The target is a metal-dependent hydrolase from Bacteroidota, possibly one domain of the full protein. The binder, an antibody Fv, sits on a helical surface that mixes glutamines, small hydrophobic residues and glutamates.

Target: MNEKDQYPIGRYKENLELHQQMQQQWIATIASLPFRIKEEAQSLTQLQLDTPYRENGWTVRQVIHHLADSNINCFARIKFALTEENPSIKPFAEKPWADLFDAKLTDIEPSLKILEGIHERWVALLENLEEKDWQKSFFHPELQKNQTIAQAMDKYSWHCKHHLAHIVNTKEKMGWN

Starting Fv: VH: QVQLVQSGGGVVQPGRSLKLSCLASGYTYKLFYLNWVKQRPGRGLEWIGRIRLSSGIIHYNQDFKDRFTISRDKSKNTLYLQMNSLRPEDTAVYYCARHLYLDFDDWGQGTLVTVSS VL: DIQMTQSPSTLSASVGDRVTITCKASENISNYLSWYQQKPGKAPKLLIYGASKLQTGVPSRFSGSGSGTDFTLTISSLQPDDFATYYCGQSLLKSGTFGQGTKVEVK

Structure prediction before any mutation:
């Protein structure tokens, strides 16, 4: 297995110290992702979209739909953390979700629209948080851990960059410009 | 084609006001900041402030906040800089610039403002 | 406000020279620093983002390094097209600031 193809920007490493300064980086990543995905993917043909980003991996189509699914869930978890006391969230099964009809065979345009809409609201929400809000948390029952909004944003910012890199690197390897 | 197209400059007397415009032509995505940057003749770049086109959140350089106001017309994809109580040191080229991530990756052509009697 | 201090203010160089420009931030900005090139009568152009990443279309003779408070722009072999003014800048923490600029001119 080629680890570089699977983890083109490295594996996520939990940051032991999350600084206030990082909030602007996380917000900038979320704010820019829908544009960057659209820029990279909107002109791809159906054959190109159905190309796996690595051997035995998801297709580019599945990666894009996965980003929409993942970011819907993260946005909801953040809102639960803001409105409830450390609520338990429901994990979602990424691989089974990516194998559903709407992820495997559907055009990417609906997920590009989802990303634009969710990210617009997500950015507005984050930019109006008070410092104490970033420390509010939810409980992840699969991981048996609490995660603060700050910790979730650090992970999801990496996750956005991670999957963007899958698309970019596939285009490079295949010579699609 | 996306580009930032500026207008509204000119020659104006001290104490007067002027409003600059920056059209984000071809921009349908609104989650970026648009910024104003001042450059006096023979001098460096000074950041005035920015607005996130989608939400309307504004951040100012404190040196400009008392006399300059940033606004936008979301329906026209247009950024404005209202400059009041103009002084000779406000004579400059004013740039609008897009800041999609953490860098100014797209710039308008600049608008000259001359403040003189 | 984050202050950005560039050095030197003016630099005289010849084609083929290695040129180094430094930028110092008044507080830790991690790697969130960009470098811009500006020619007379033109808008600035982004060269380097994230301290070290080349913008698309920028020649490989340009490179950036540094993190935290101290950053460097290097032109490995100066070309005629590189005589210009260079600025560092950042837009972290709800503010943007630029260094005062470094003019690279013909020796």

VH and VL are each numbered sequentially, and residues with neither prefix belong to the target. All structures and effects here come from computer prediction, and none has been confirmed by experiment.

## VH 57 in CDR-H2

What does VH I57→F do? It is predicted to boost binding. Isoleucine packs against E127 alone, while phenylalanine reaches N128 too, probably because its broad ring covers more of the helix. This variant becomes the baseline.

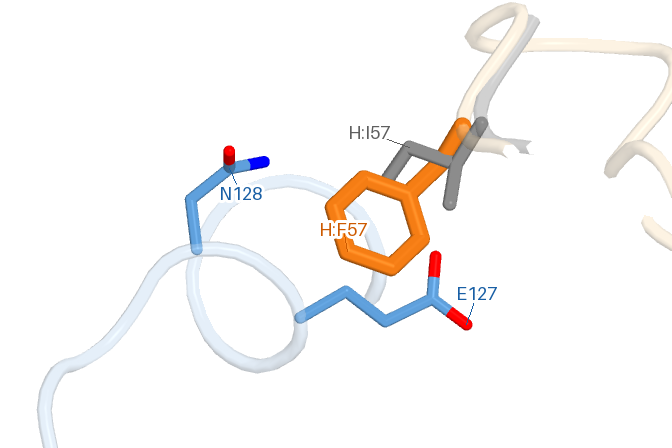
VH I57→F beside E127 and N128, with the old side chain gray, the new one orange and target residues blue. Only one of the repeated predictions is pictured each time, with dashes for its possible hydrogen bonds; a bond that most other predictions lack is treated as absent in the text.

## VH 53 in CDR-H2

How does VH L53→M fare? Predicted affinity falls sharply. The leucine has no steady target contact, yet methionine leaves the Fv without a reliable placement. Contacts do not explain this, though leucine may support the loop's shape.

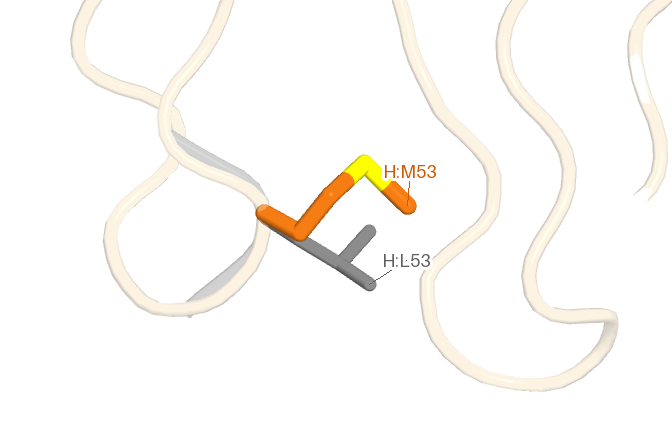
VH L53→M, with no target residue near enough to draw.

## Two positions in CDR-L3

What follows from VL L93→S + VL G96→S? The pair is expected to enhance affinity. VL 93 goes from packing on Q21 to grazing Q21 and Q24, and neither residue at VL 96 makes steady contact. However, VL E27 gains a hydrogen bond to Q21, and VL K94 now packs on Q24. The loop may settle better against these polar glutamines, although neither replacement can be credited alone. Both enter the baseline.

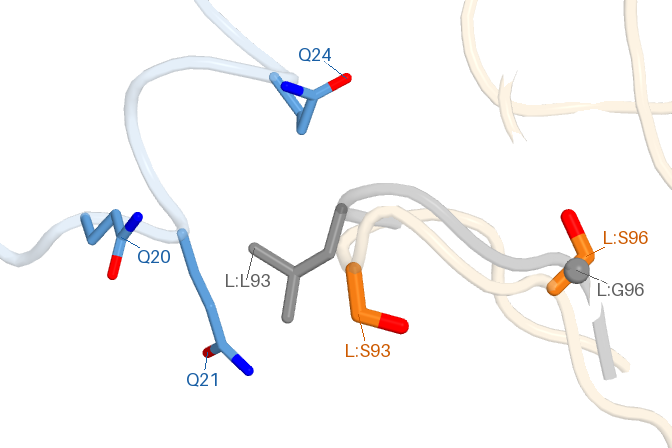
VL L93→S + VL G96→S near Q20, Q21 and Q24.

## VH 54 in CDR-H2

What happens with VH S54→D? The variant is far less likely to bind, by the model. Serine lies against E120, whereas aspartate yields no dependable complex. Repulsion between two neighboring carboxylates is a likely cause.

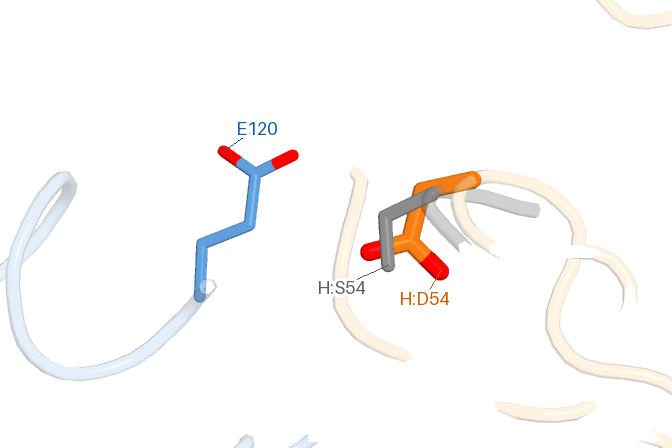
VH S54→D beside E120.

## VH 31 in CDR-H1

What is the effect of VH L31→P? It is predicted to diminish binding greatly. Leucine nestles among A31, H119, E120 and V123, and with proline the model cannot dock the Fv convincingly. Proline has less reach and constrains the backbone, so it may both vacate this patch and distort the loop.

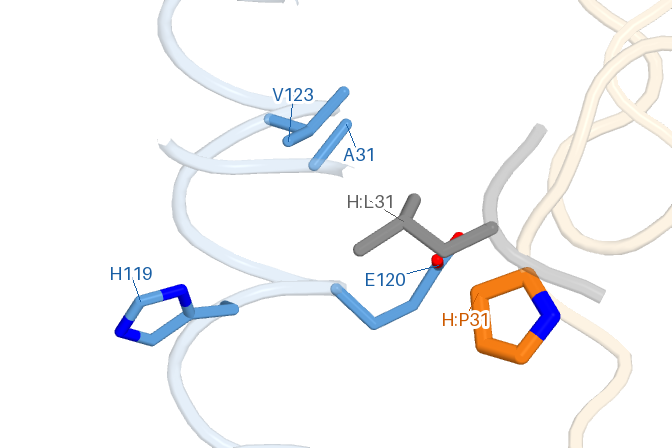
VH L31→P with A31, H119, E120 and V123.

## VH 31 and VH 100

How about VH L31→Y + VH L100→I? Predicted affinity falls. In CDR-H3, isoleucine keeps leucine's contacts with S32 and F35. The tyrosine, however, packs on E116 and E120, giving up A31, H119 and V123.

VH R52 switches its salt bridge from E127 to E120, and VH Y29 loses its hydrogen bond to the A31 backbone. New contacts from VH S54 to E120 and VH Y101 to S32 evidently do not compensate. The bulkier ring may shift the interface, but the two replacements are not separated.

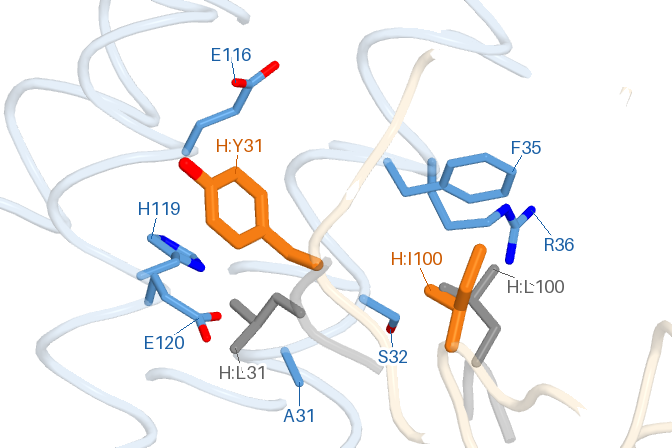
VH L31→Y + VH L100→I with A31, S32, F35, R36, E116, H119 and E120.

## VL 27 in CDR-L1

What does VL E27→D change? Predicted affinity stays about level. Glutamate hydrogen-bonds to Q21, while the shorter aspartate only brushes it, suggesting that this bond adds little. The baseline keeps glutamate.

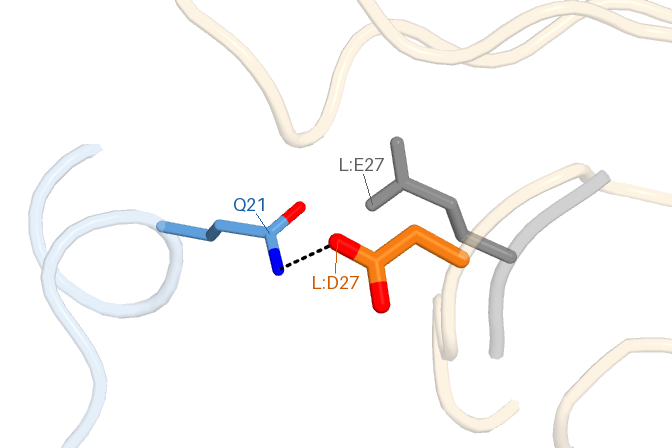
VL E27→D beside Q21.

## Alanine at VH 57

How does VH F57→A compare? It is expected to reduce affinity. Alanine still touches E127 but cannot reach N128, which supports the idea that the ring's extra coverage matters.

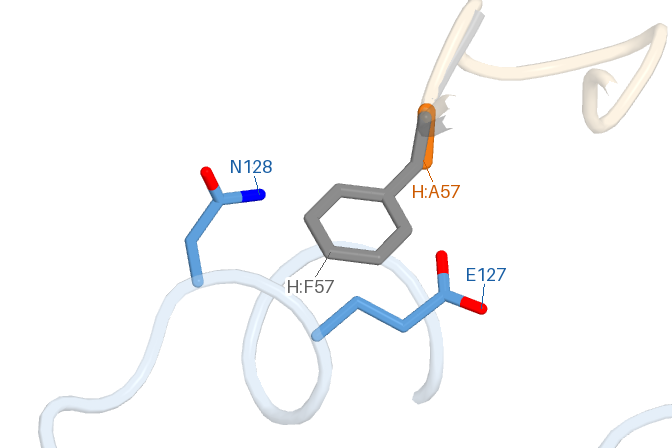
VH F57→A with E127 and N128.

## VH 52 and VL 32

What comes of VH R52→Y + VL Y32→N? Predicted affinity drops steeply, and no trustworthy pose emerges. In the baseline, the CDR-H2 arginine packs on V123 and E127 and forms a salt bridge with E127, while the CDR-L1 tyrosine rests on Q25. Losing the positive charge, the ring over Q25, or both could be responsible.

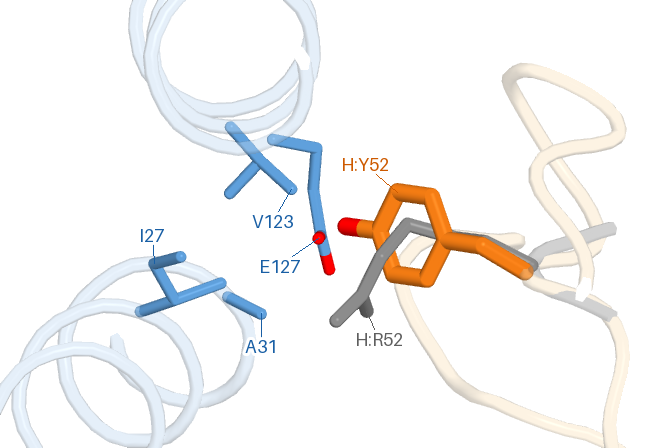
VH R52→Y with I27, A31, V123 and E127.

## VH 55 in CDR-H2

Where does VH S55→A lead? This variant is less likely to bind, by the model. Serine only skims A124 and E127, and alanine has no steady contact. So faint a touch hardly explains the loss, but the hydroxyl may suit this polar edge or steady the loop.

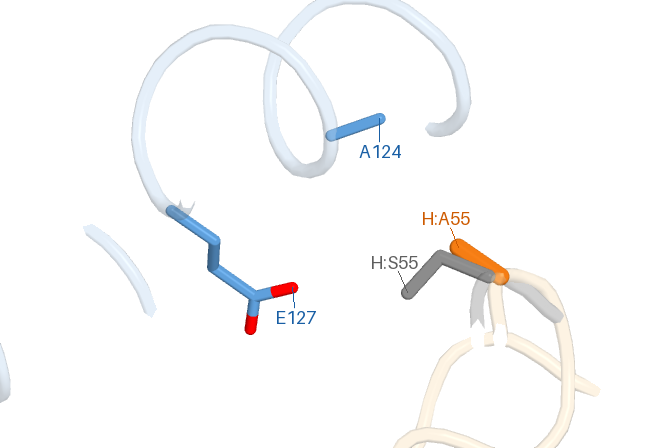
VH S55→A near A124 and E127.

## VH 57 and VH 102

What results from VH F57→G + VH L102→N? Together they are expected to reduce affinity severely, and the Fv's position becomes uncertain. Glycine removes the ring over E127 and N128, while polar asparagine replaces a CDR-H3 leucine lying on Q25 and A28. Losing hydrophobic packing in two places plausibly explains the result, with each share unknown.

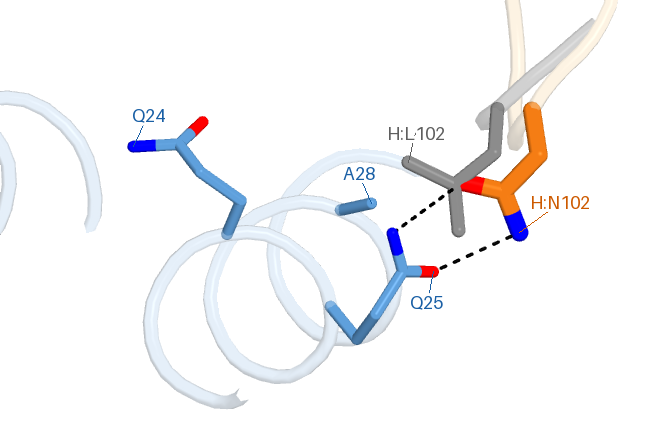
VH L102→N with Q24, Q25 and A28.

## VH 33 and VH 52

How does VH Y33→H + VH R52→W perform? The variant is much less likely to bind, by the model, which finds no convincing arrangement. Both original residues engage E127, the CDR-H1 tyrosine by a hydrogen bond and the arginine by a salt bridge. Histidine is shorter and tryptophan is bulky and uncharged, so the glutamate probably loses both partners.

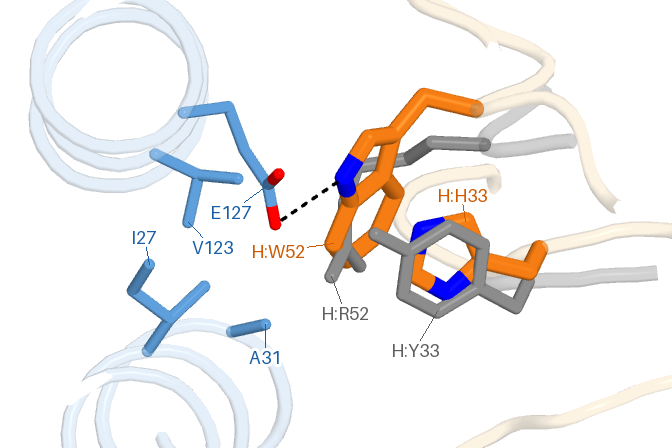
VH Y33→H + VH R52→W with I27, A31, V123 and E127.

## VH 57 and VL 32

What about VH F57→L + VL Y32→F? The combination is predicted to diminish binding. Leucine holds E127 but loses N128, while phenylalanine packs on Q25 as tyrosine does. Elsewhere, VH Y29 leaves E116, and framework residue VH K74 loses a salt bridge to E120. This fits a preference for a ring at VH 57, though the missing VL hydroxyl could also matter.

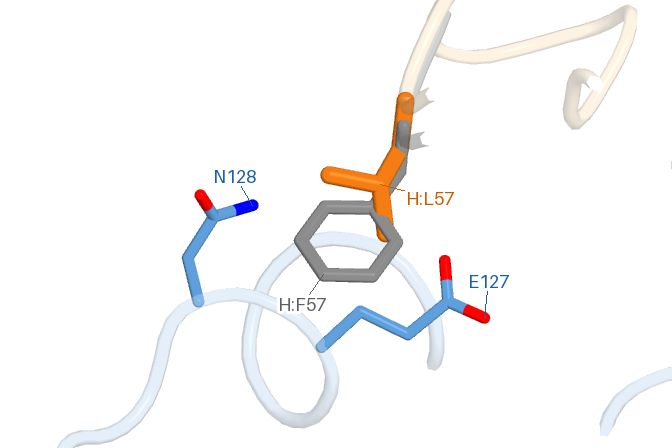
VH F57→L beside E127 and N128.

## VH 99 in CDR-H3

What effect has VH H99→Q? Predicted affinity rises. Neither side chain touches the target steadily, so contacts offer no explanation. Glutamine might help position the neighboring loop residues, VH L100, VH Y101 and VH L102, which do touch it. The replacement joins the baseline.

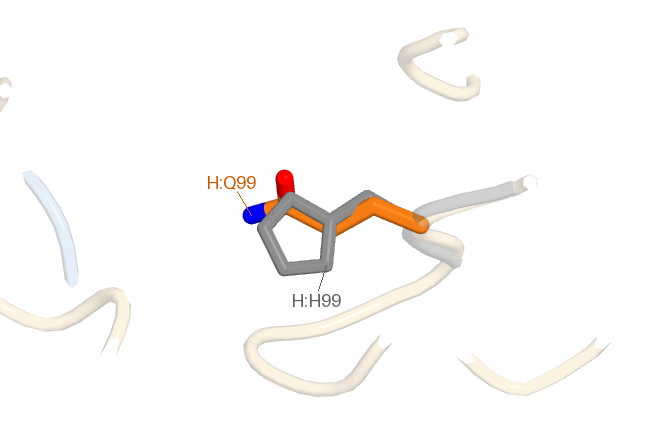
VH H99→Q, with no target residue within drawing range.

## VL 92 in CDR-L3

What happens on making VL L92→V? Expected affinity is essentially unchanged. Leucine packs on Q21, whereas the smaller valine just grazes Q21 and Q24. Close packing here seems dispensable, and the baseline retains leucine.

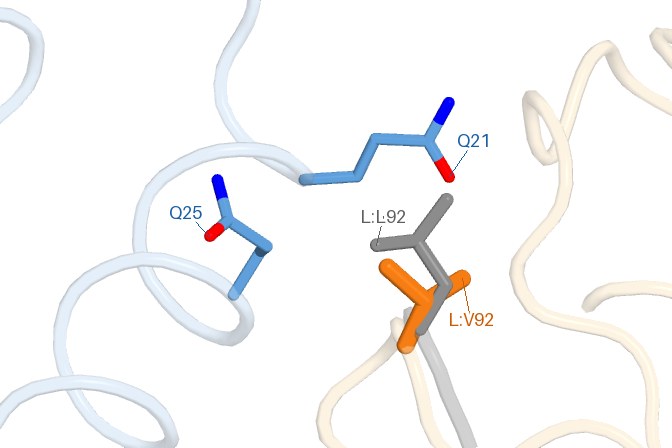
VL L92→V near Q21 and Q25.

## VH 102 and VL 32

How does VH L102→F + VL Y32→K turn out? It is expected to reduce affinity. Phenylalanine adds Q24 to leucine's contacts with Q25 and A28, but lysine scarcely reaches Q25, where tyrosine packs. VH Y101 also loses its packing on T29 and its hydrogen bond to K161. The larger ring may displace CDR-H3, or lysine may cover Q25 too poorly.

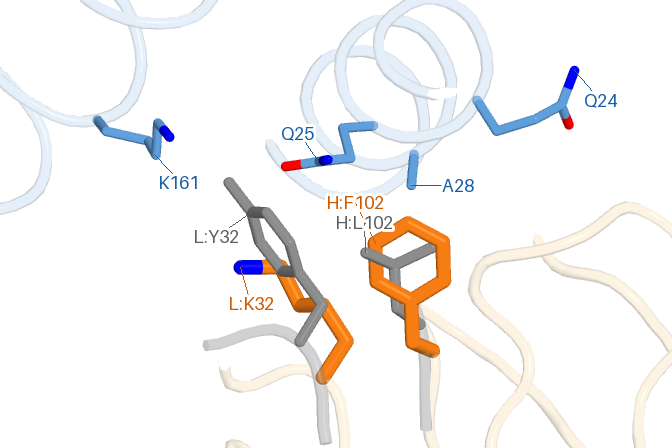
VH L102→F + VL Y32→K with Q24, Q25, A28 and K161.

## VH 29 and VH 98

What do VH Y29→E + VH R98→D produce? Predicted affinity falls. In CDR-H1, tyrosine hydrogen-bonds to the A31 backbone and packs on P34, F35 and E116. Glutamate keeps only F35 and puts a like charge near E116. At the base of CDR-H3, aspartate loses arginine's faint touch on F35.

The pairing of VH K74 with E120, the VH Y101 bond to K161 and the packing of VH R52 on E127 also disappear. Lost aromatic packing and added negative charge probably both contribute.

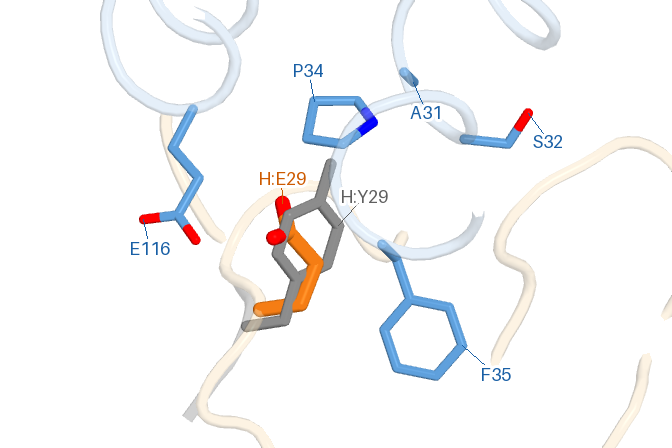
VH Y29→E with A31, S32, P34, F35 and E116.

## The resulting design

The best design carries VH I57→F + VH H99→Q + VL L93→S + VL G96→S. Its interface is modelled with confidence, and it is predicted to bind far better than the starting Fv.

Final Fv: VH: QVQLVQSGGGVVQPGRSLKLSCLASGYTYKLFYLNWVKQRPGRGLEWIGRIRLSSGFIHYNQDFKDRFTISRDKSKNTLYLQMNSLRPEDTAVYYCARQLYLDFDDWGQGTLVTVSS VL: DIQMTQSPSTLSASVGDRVTITCKASENISNYLSWYQQKPGKAPKLLIYGASKLQTGVPSRFSGSGSGTDFTLTISSLQPDDFATYYCGQSLSKSSTFGQGTKVEVK

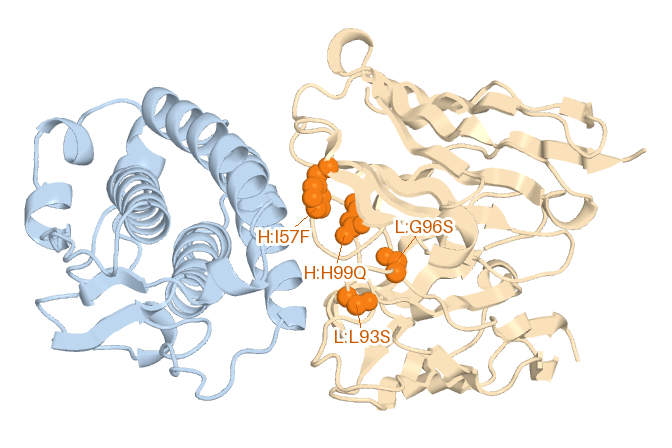
The whole final complex, with the target pale blue, the binder pale orange and side chains that differ from the start as orange spheres.

## What this target wants

The predictions favor an interface carried mainly by VH. Around E127, they favor arginine at VH 52 for a salt bridge, tyrosine at VH 33 for a hydrogen bond and phenylalanine at VH 57 to reach N128. Leucine at VH 31 fits the patch between A31 and V123, and tyrosine at VH 29 covers P34 and F35. VH L100, VH Y101 and VH L102 lay hydrophobic side chains along the helix from Q25 to F35, with VL Y32 also on Q25. Several of these preferences rest only on paired replacements.

The model also favors small, polar serines at VH 54 and VH 55, leucine at VH 53, glutamine at VH 99 and the serine pair in CDR-L3. VL 27 and VL 92 tolerate slightly shorter side chains. The predictions argue against acidic residues near E116 or E120, proline at VH 31, smaller side chains at VH 57 and giving up the polar partners of E127.